# Substitutions in a minibinder against an ABM domain-containing protein

The target is an ABM domain-containing protein from Alphaproteobacteria.

Target sequence: MIMRIFQVVTKQGKEEEFGRFFTQKAIPMMKGTKGILQVLPGAPRPESPREFSFVMVWEDLDALKAFAGEDYASPHIDPAEADLVETRSIRHYELAEA

Starting binder sequence: SELLRELRRLLREIERELERAKTERLPPFGGFFVQHFVMQANHARELLRQAEEGGVDEREVERLIEAMRDLIRFYREAKEEARRAQ

Folding the sequences together gives this model.
């Protein structure tokens, strides 16, 4: 099983707009994704008000590749995302124990 | 069957949205939407192939239908919101 951690820091002043998309669309879209076993969406804490995350568990590498492509470990540049996102990171781990 | 007709209808609808996406300005997060459209279209094609070859898991078809409906609605909402913000 593959753990994928996706993190975003929004641009200053874009937290609310990103947060609406995150809650209303991104969360249900990720939860409905084939091959995903768990989705833990992270909304910001007060000490980091622009930081959002998804912690995901994928059933295997093939399922992850079917979603993210062969270049799954590289950040994708989405032009519309660039208007709202300052930085992002994507990390992958083997799930050590269930 | 009725489930397979609906799946095929939604697949055609997604294929139309993907074709339009090649030339239209995308809403915010457009790449995220397109990624999910492609994945759902591929999933739908696989399920339709299974149905032609002797059987498909109808619960999987139902789950995909619900996800396809949600995705199409979310995308159209995002496009309308972007249009009004101009």

The structures and binding effects described here, however plausible, are computed rather than measured.

## Phe74Asp

Phe74Asp, in helix 3 of the starting binder, sharply decreases predicted affinity. The phenyl ring lies across target Lys25, Pro28 and Met29, whereas aspartate reaches only Lys25. It forms a salt bridge there, but binder Glu77 loses its own, so the variant apparently gives up nonpolar contact merely to exchange ion pairs.

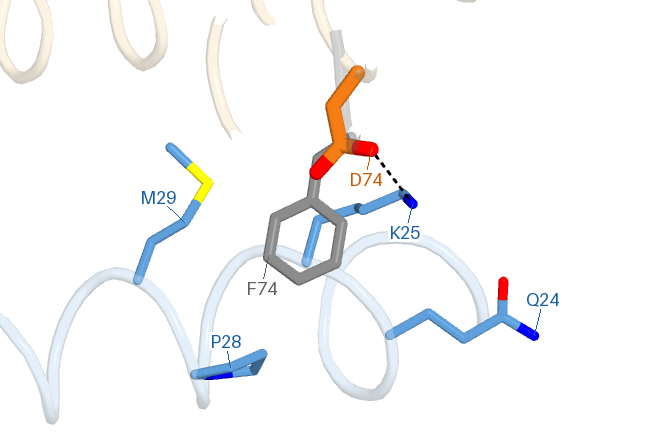
Phe74Asp beside target Lys25, Pro28 and Met29, with the old side chain gray, the new one orange and target residues blue. Dashes in these pictures mark polar contacts in a single prediction; a bond that most other predictions lack is treated as absent in the text.

## Phe32Leu and Glu81Leu

With Phe32Leu and Glu81Leu, predicted affinity is far lower. In the current lead, still the starting design, Phe32 projects from helix 2 among target Phe21, Ala26, Met29 and Met30, while binder Glu81 only grazes target Lys25. The variant cannot be placed reliably, perhaps because leucine underfills the ring's site.

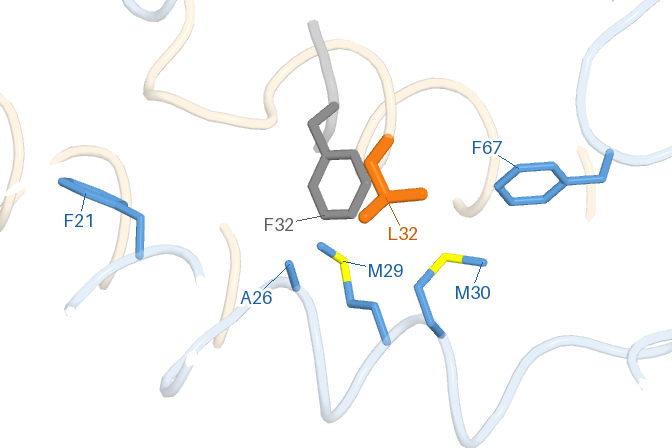
Phe32Leu among target Phe21, Ala26, Met29 and Met30.

## Pro28Thr and Phe29Gln

The loop substitutions Pro28Thr and Phe29Gln are predicted to diminish binding greatly. Binder Pro28 hardly meets the target, but Phe29 nestles against target Phe18, Phe21, Glu81 and Leu84. No dependable complex emerges. A polar amide probably suits this largely hydrophobic patch poorly, and losing proline may also loosen the loop.

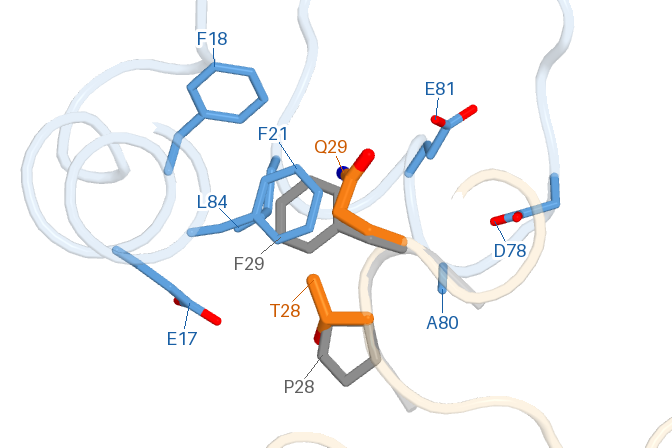
Pro28Thr and Phe29Gln near target Phe18, Phe21, Ala80 and Leu84.

## Phe29Asp and Gln35Gly

Predicted affinity falls steeply with Phe29Asp and Gln35Gly, and the binding mode becomes uncertain. Aspartate brings charge to the loop's hydrophobic contact. Glycine removes a side chain that rests on target Phe67 and hydrogen-bonds to its backbone, and it may destabilize helix 2. Either could be responsible.

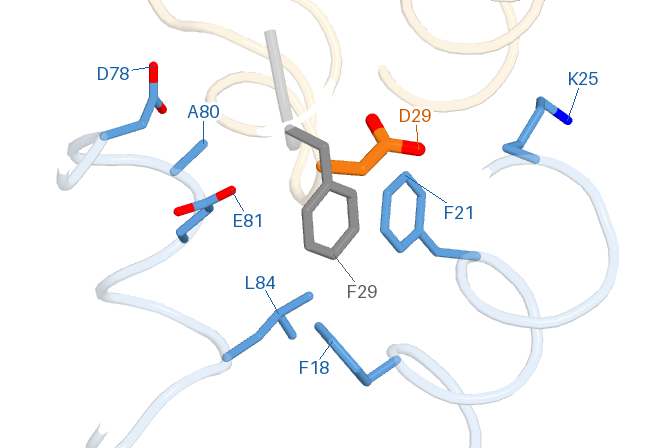
Phe29Asp facing target Phe18, Phe21, Glu81 and Leu84.

## Glu60Arg and Ala67Asp

Glu60Arg and Ala67Asp, both in helix 3, leave predicted affinity essentially unchanged. The salt bridge from Glu60 to target Lys34 disappears and arginine finds no lasting partner, while binder position 67 skims target Gly32 as before. That ion pair seems dispensable, and the current lead stays.

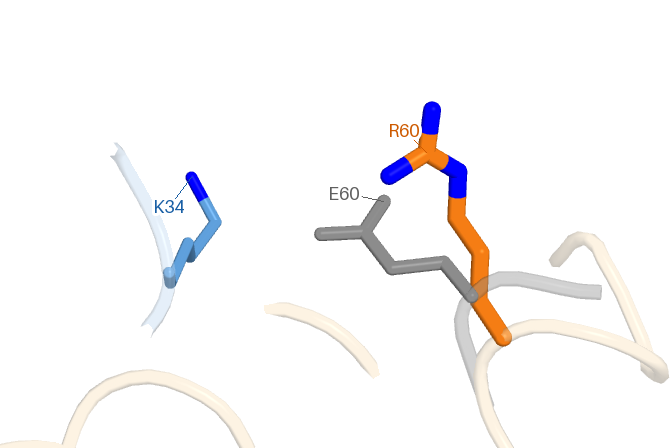
Glu60Arg near target Lys34.

## Phe33Trp and Gln35His

Combining Phe33Trp and Gln35His in helix 2 gives much lower predicted affinity. Tryptophan retains contact with target Phe21 and Lys25 but loses Met29. Histidine keeps the hydrogen bond to the backbone of target Phe67 and also reaches Ala68. The bulkier indole may fit poorly, though these modest changes hardly explain so large a drop.

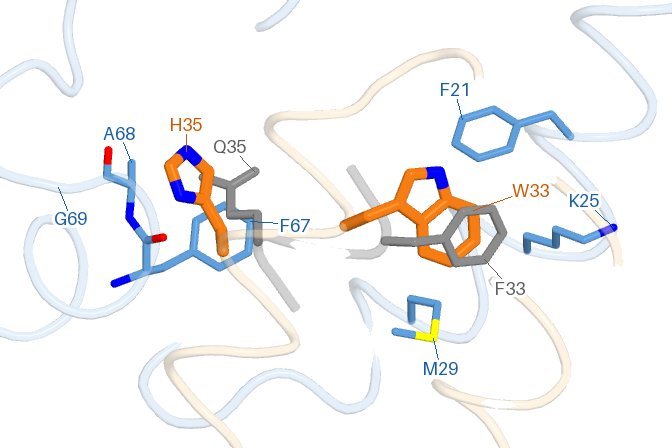
Phe33Trp and Gln35His with target Phe21, Lys25, Met29, Phe67 and Ala68.

## Phe32Val and Leu71Arg

Phe32Val with Leu71Arg decreases predicted affinity severely, leaving no trustworthy docked arrangement. Both original side chains touch target Met29. Valine is probably too short to replace the ring, and arginine would bring a charge from helix 3 into the same nonpolar region.

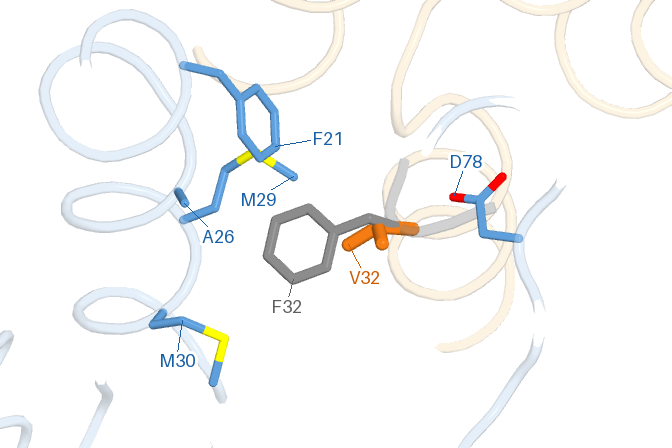
Phe32Val, overlaid on the current lead's pose, with target Phe21, Ala26, Met29 and Met30.

## Phe29Ile

Phe29Ile alone makes predicted affinity far lower, and the binder's position is no longer well defined. Since isoleucine is also hydrophobic, the patch around target Phe18, Phe21 and Leu84 seems to need the reach or flat face of an aromatic ring.

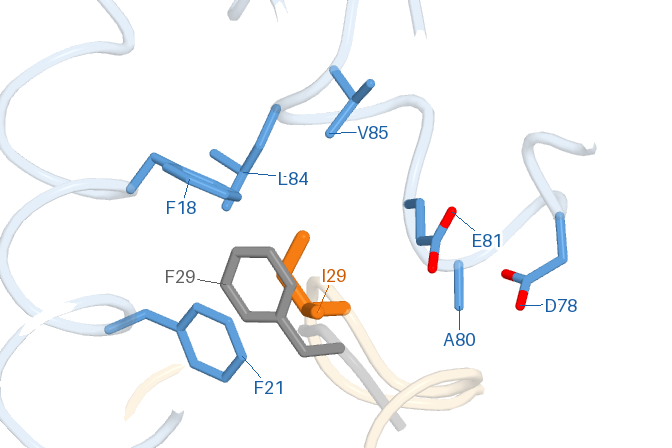
Phe29Ile beside target Phe18, Phe21 and Leu84.

## Gln35Phe and Met39Gln

Together, Gln35Phe and Met39Gln are predicted to diminish binding strongly. The original residues, a turn apart on helix 2, both contact target Phe67, and Met39 also meets target Thr33. The variant yields no reliable structure of the complex, but swapping polar and nonpolar character plausibly mismatches both sites.

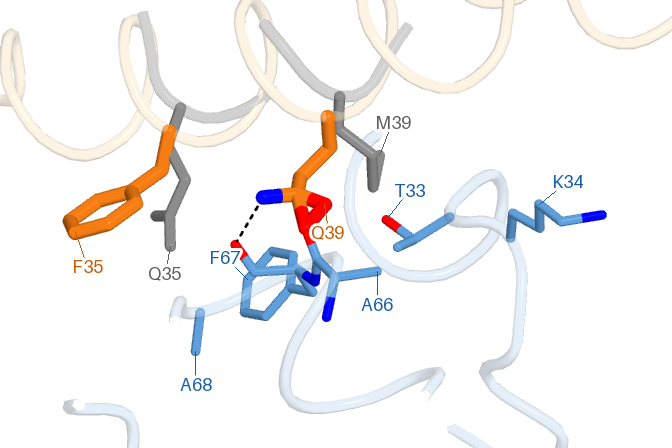
Gln35Phe and Met39Gln near target Thr33 and Phe67.

## Phe74Gln

Predicted affinity is much lower with Phe74Gln, and the modelled placement is too uncertain to assign contacts. A neutral amide fares badly here just as aspartate does, which points to the lost ring over target Pro28 and Met29 as the shared problem.

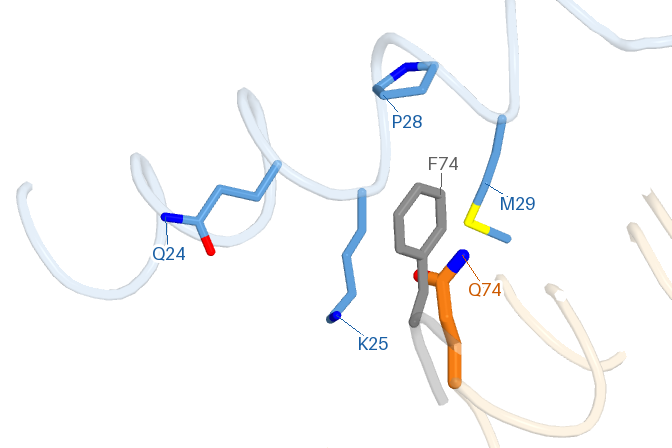
Phe74Gln alongside target Lys25, Pro28 and Met29.

## Phe33Ile and His36Tyr

Phe33Ile and His36Tyr bring a large decrease in predicted affinity. In the current lead both rings adjoin target Met29, with Phe33 extending to target Phe21 and Lys25, and His36 to target Phe67. Branching at one position and added bulk at the other may spoil that fit, although no convincing pose is available to check.

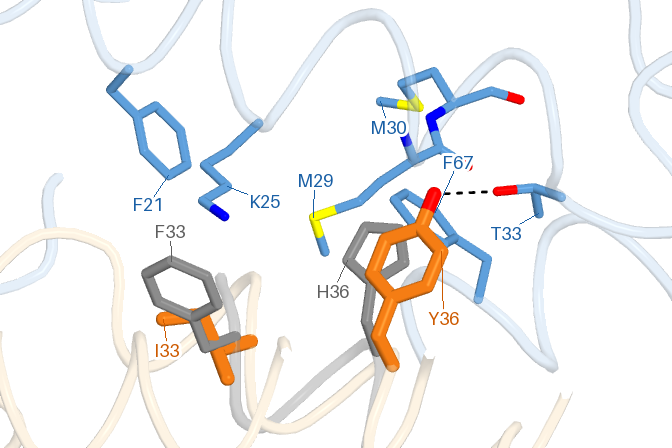
Phe33Ile and His36Tyr around target Phe21, Met29 and Phe67.

## Gln35His

On its own, Gln35His lowers predicted affinity substantially. Glutamine's contact with target Phe67 gives way to an unresolved binding mode. Histidine could therefore account for the loss when paired with Phe33Trp, but it keeps the hydrogen bond there, so the cause remains unclear.

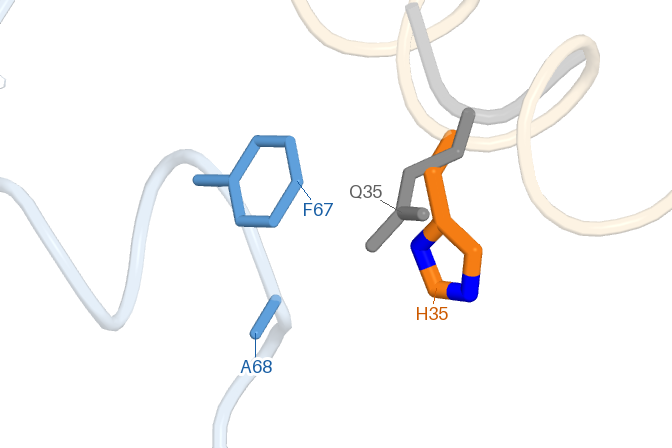
Gln35His next to target Phe67 and Ala68.

## Phe32Trp and Phe74Asp

The variant carrying Phe32Trp and Phe74Asp has lower predicted affinity than the current lead. Asp74 again abandons target Pro28 and Met29 and replaces binder Glu77 in pairing with target Lys25. Trp32 keeps the old ring's partners and extends to target Phe6 and Phe54, while binder His36 gains a hydrogen bond to the backbone of target Met29. The penalty is milder than for Phe74Asp alone, suggesting that the larger ring partly compensates.

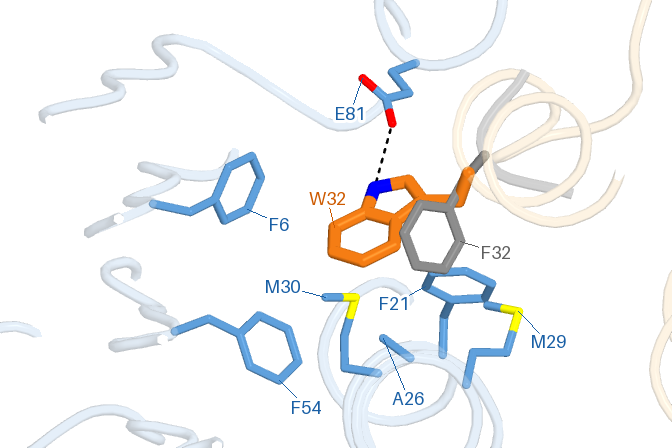
Phe32Trp among target Phe6, Phe21, Met29, Met30 and Phe54.

## Ala78Asp

Ala78Asp, in helix 3, increases predicted affinity. Alanine scarcely reaches target Lys25, whereas aspartate lies against it and forms a salt bridge. Unlike Asp74, it does so with binder Phe74 and the Glu77 bridge intact, which probably explains the difference. Although the backbone of binder Gly31 loses its hydrogen bond to the target's own Asp78, this variant becomes the current lead.

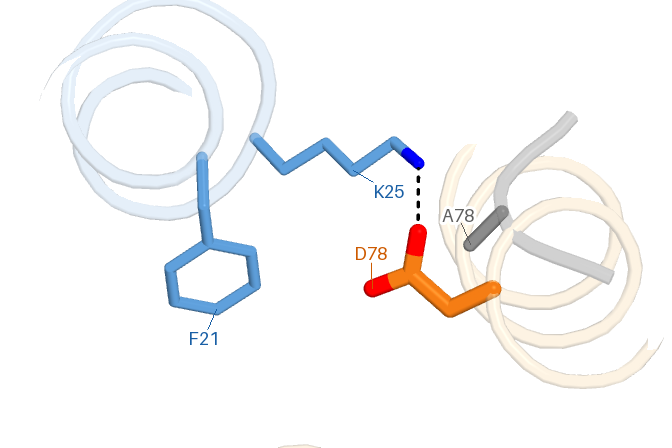
Ala78Asp near target Phe21 and Lys25.

## Phe33Tyr and Leu71Ala

Adding Phe33Tyr and Leu71Ala is predicted to boost binding. Tyrosine preserves the ring's contacts with target Phe21 and Met29, alanine largely withdraws from that methionine, and binder Pro28 now meets target Leu84. The smaller side chain might let the interface settle, but the contacts offer no clear explanation. Both substitutions are carried forward.

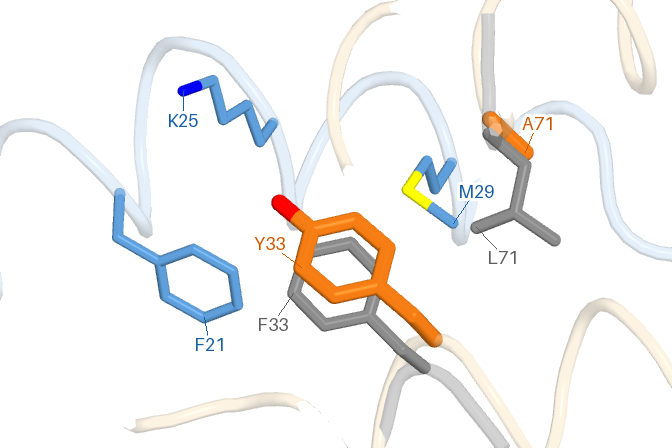
Phe33Tyr and Leu71Ala with target Phe21, Lys25 and Met29.

## Met39Tyr and Asp70Leu

With Met39Tyr and Asp70Leu, predicted affinity is higher. Tyrosine maintains methionine's contacts with target Thr33 and Phe67, adds Lys34 and Ala66, and hydrogen-bonds to the Lys34 backbone. On helix 3, Leu70 reaches target Pro28, where aspartate has no stable partner. Binder Asp78 sits less closely against target Lys25 but keeps its salt bridge. Either substitution could help by burying more surface, and both enter the current lead.

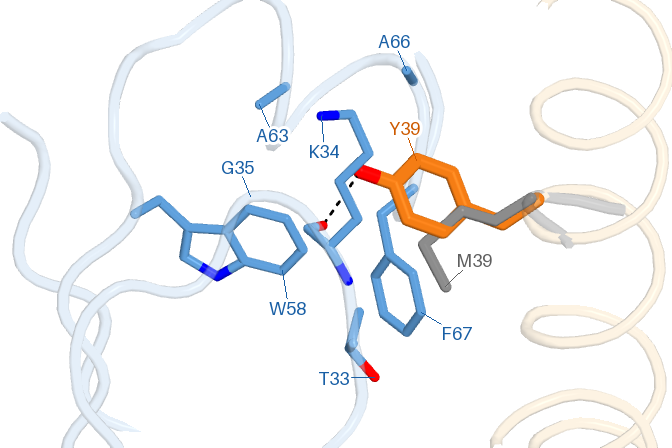
Met39Tyr against target Thr33, Lys34, Ala66 and Phe67.

## Ala71Met

Predicted affinity decreases with Ala71Met. In the current lead, alanine already sits against target Met29, and the longer side chain finds no additional partner. It may simply crowd a well-enclosed spot, and Ala71 is retained.

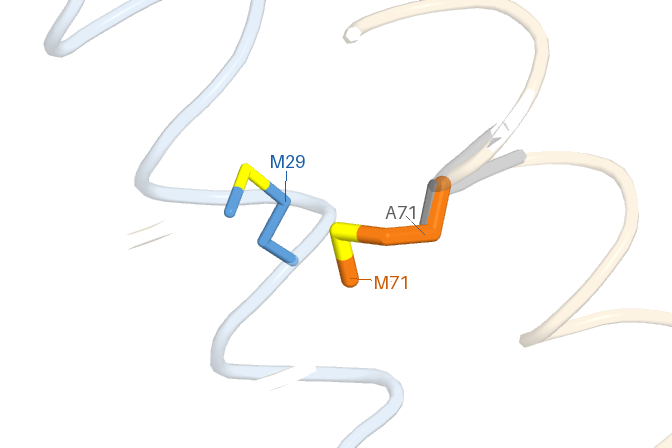
Ala71Met beside target Met29.

## His36Phe and Phe74Asn

His36Phe paired with Phe74Asn is predicted to diminish binding. Phe36 adds target Met30 and Thr33 to histidine's contacts, but Asn74 loses target Pro28. The other polar replacements of Phe74 make asparagine the likelier cause, though neither substitution is tested alone. Neither is kept.

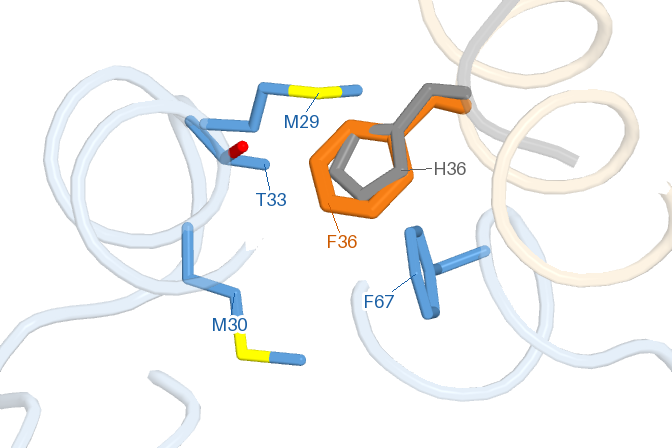
His36Phe among target Met29, Met30, Thr33 and Phe67.

## The resulting design and what the target favors

The best design carries Phe33Tyr, Met39Tyr, Asp70Leu, Leu71Ala and Ala78Asp, and its predicted affinity is far higher than that of the starting binder.

Final sequence: SELLRELRRLLREIERELERAKTERLPPFGGFYVQHFVYQANHARELLRQAEEGGVDEREVERLIEAMRLAIRFYREDKEEARRAQ

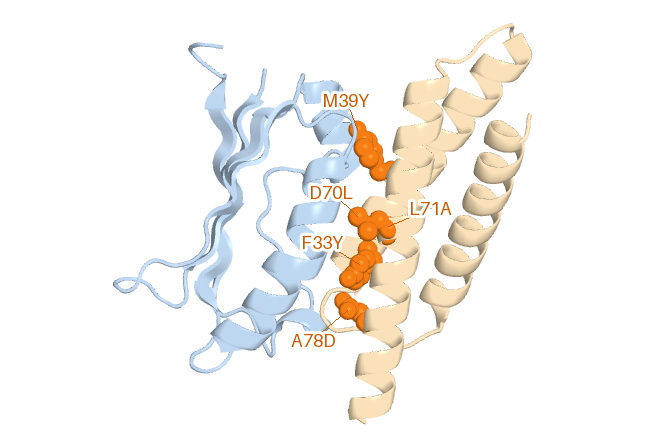
The whole final complex, with the target pale blue, the binder pale orange and side chains that differ from the start as orange spheres.

The predictions favor a binder that lays aromatic rings over the target's hydrophobic surface: Phe29 against target Phe18, Phe21 and Leu84, Phe32 and Tyr33 against target Phe21 and Met29, and Phe74 across target Pro28 and Met29. Beside target Phe67, they favor keeping binder Gln35, with His36 retained on less direct evidence. Binder position 71 appears best kept small. Around this core, they reward Tyr39 near target Lys34 together with Leu70 on target Pro28, and an acidic residue at binder position 78 joining Glu77 at target Lys25.

Variants that put aliphatic or polar side chains in place of the core rings all have lower predicted affinity, with the clearest evidence at binder positions 29 and 74. A new salt bridge appears worthwhile where it leaves those rings in place.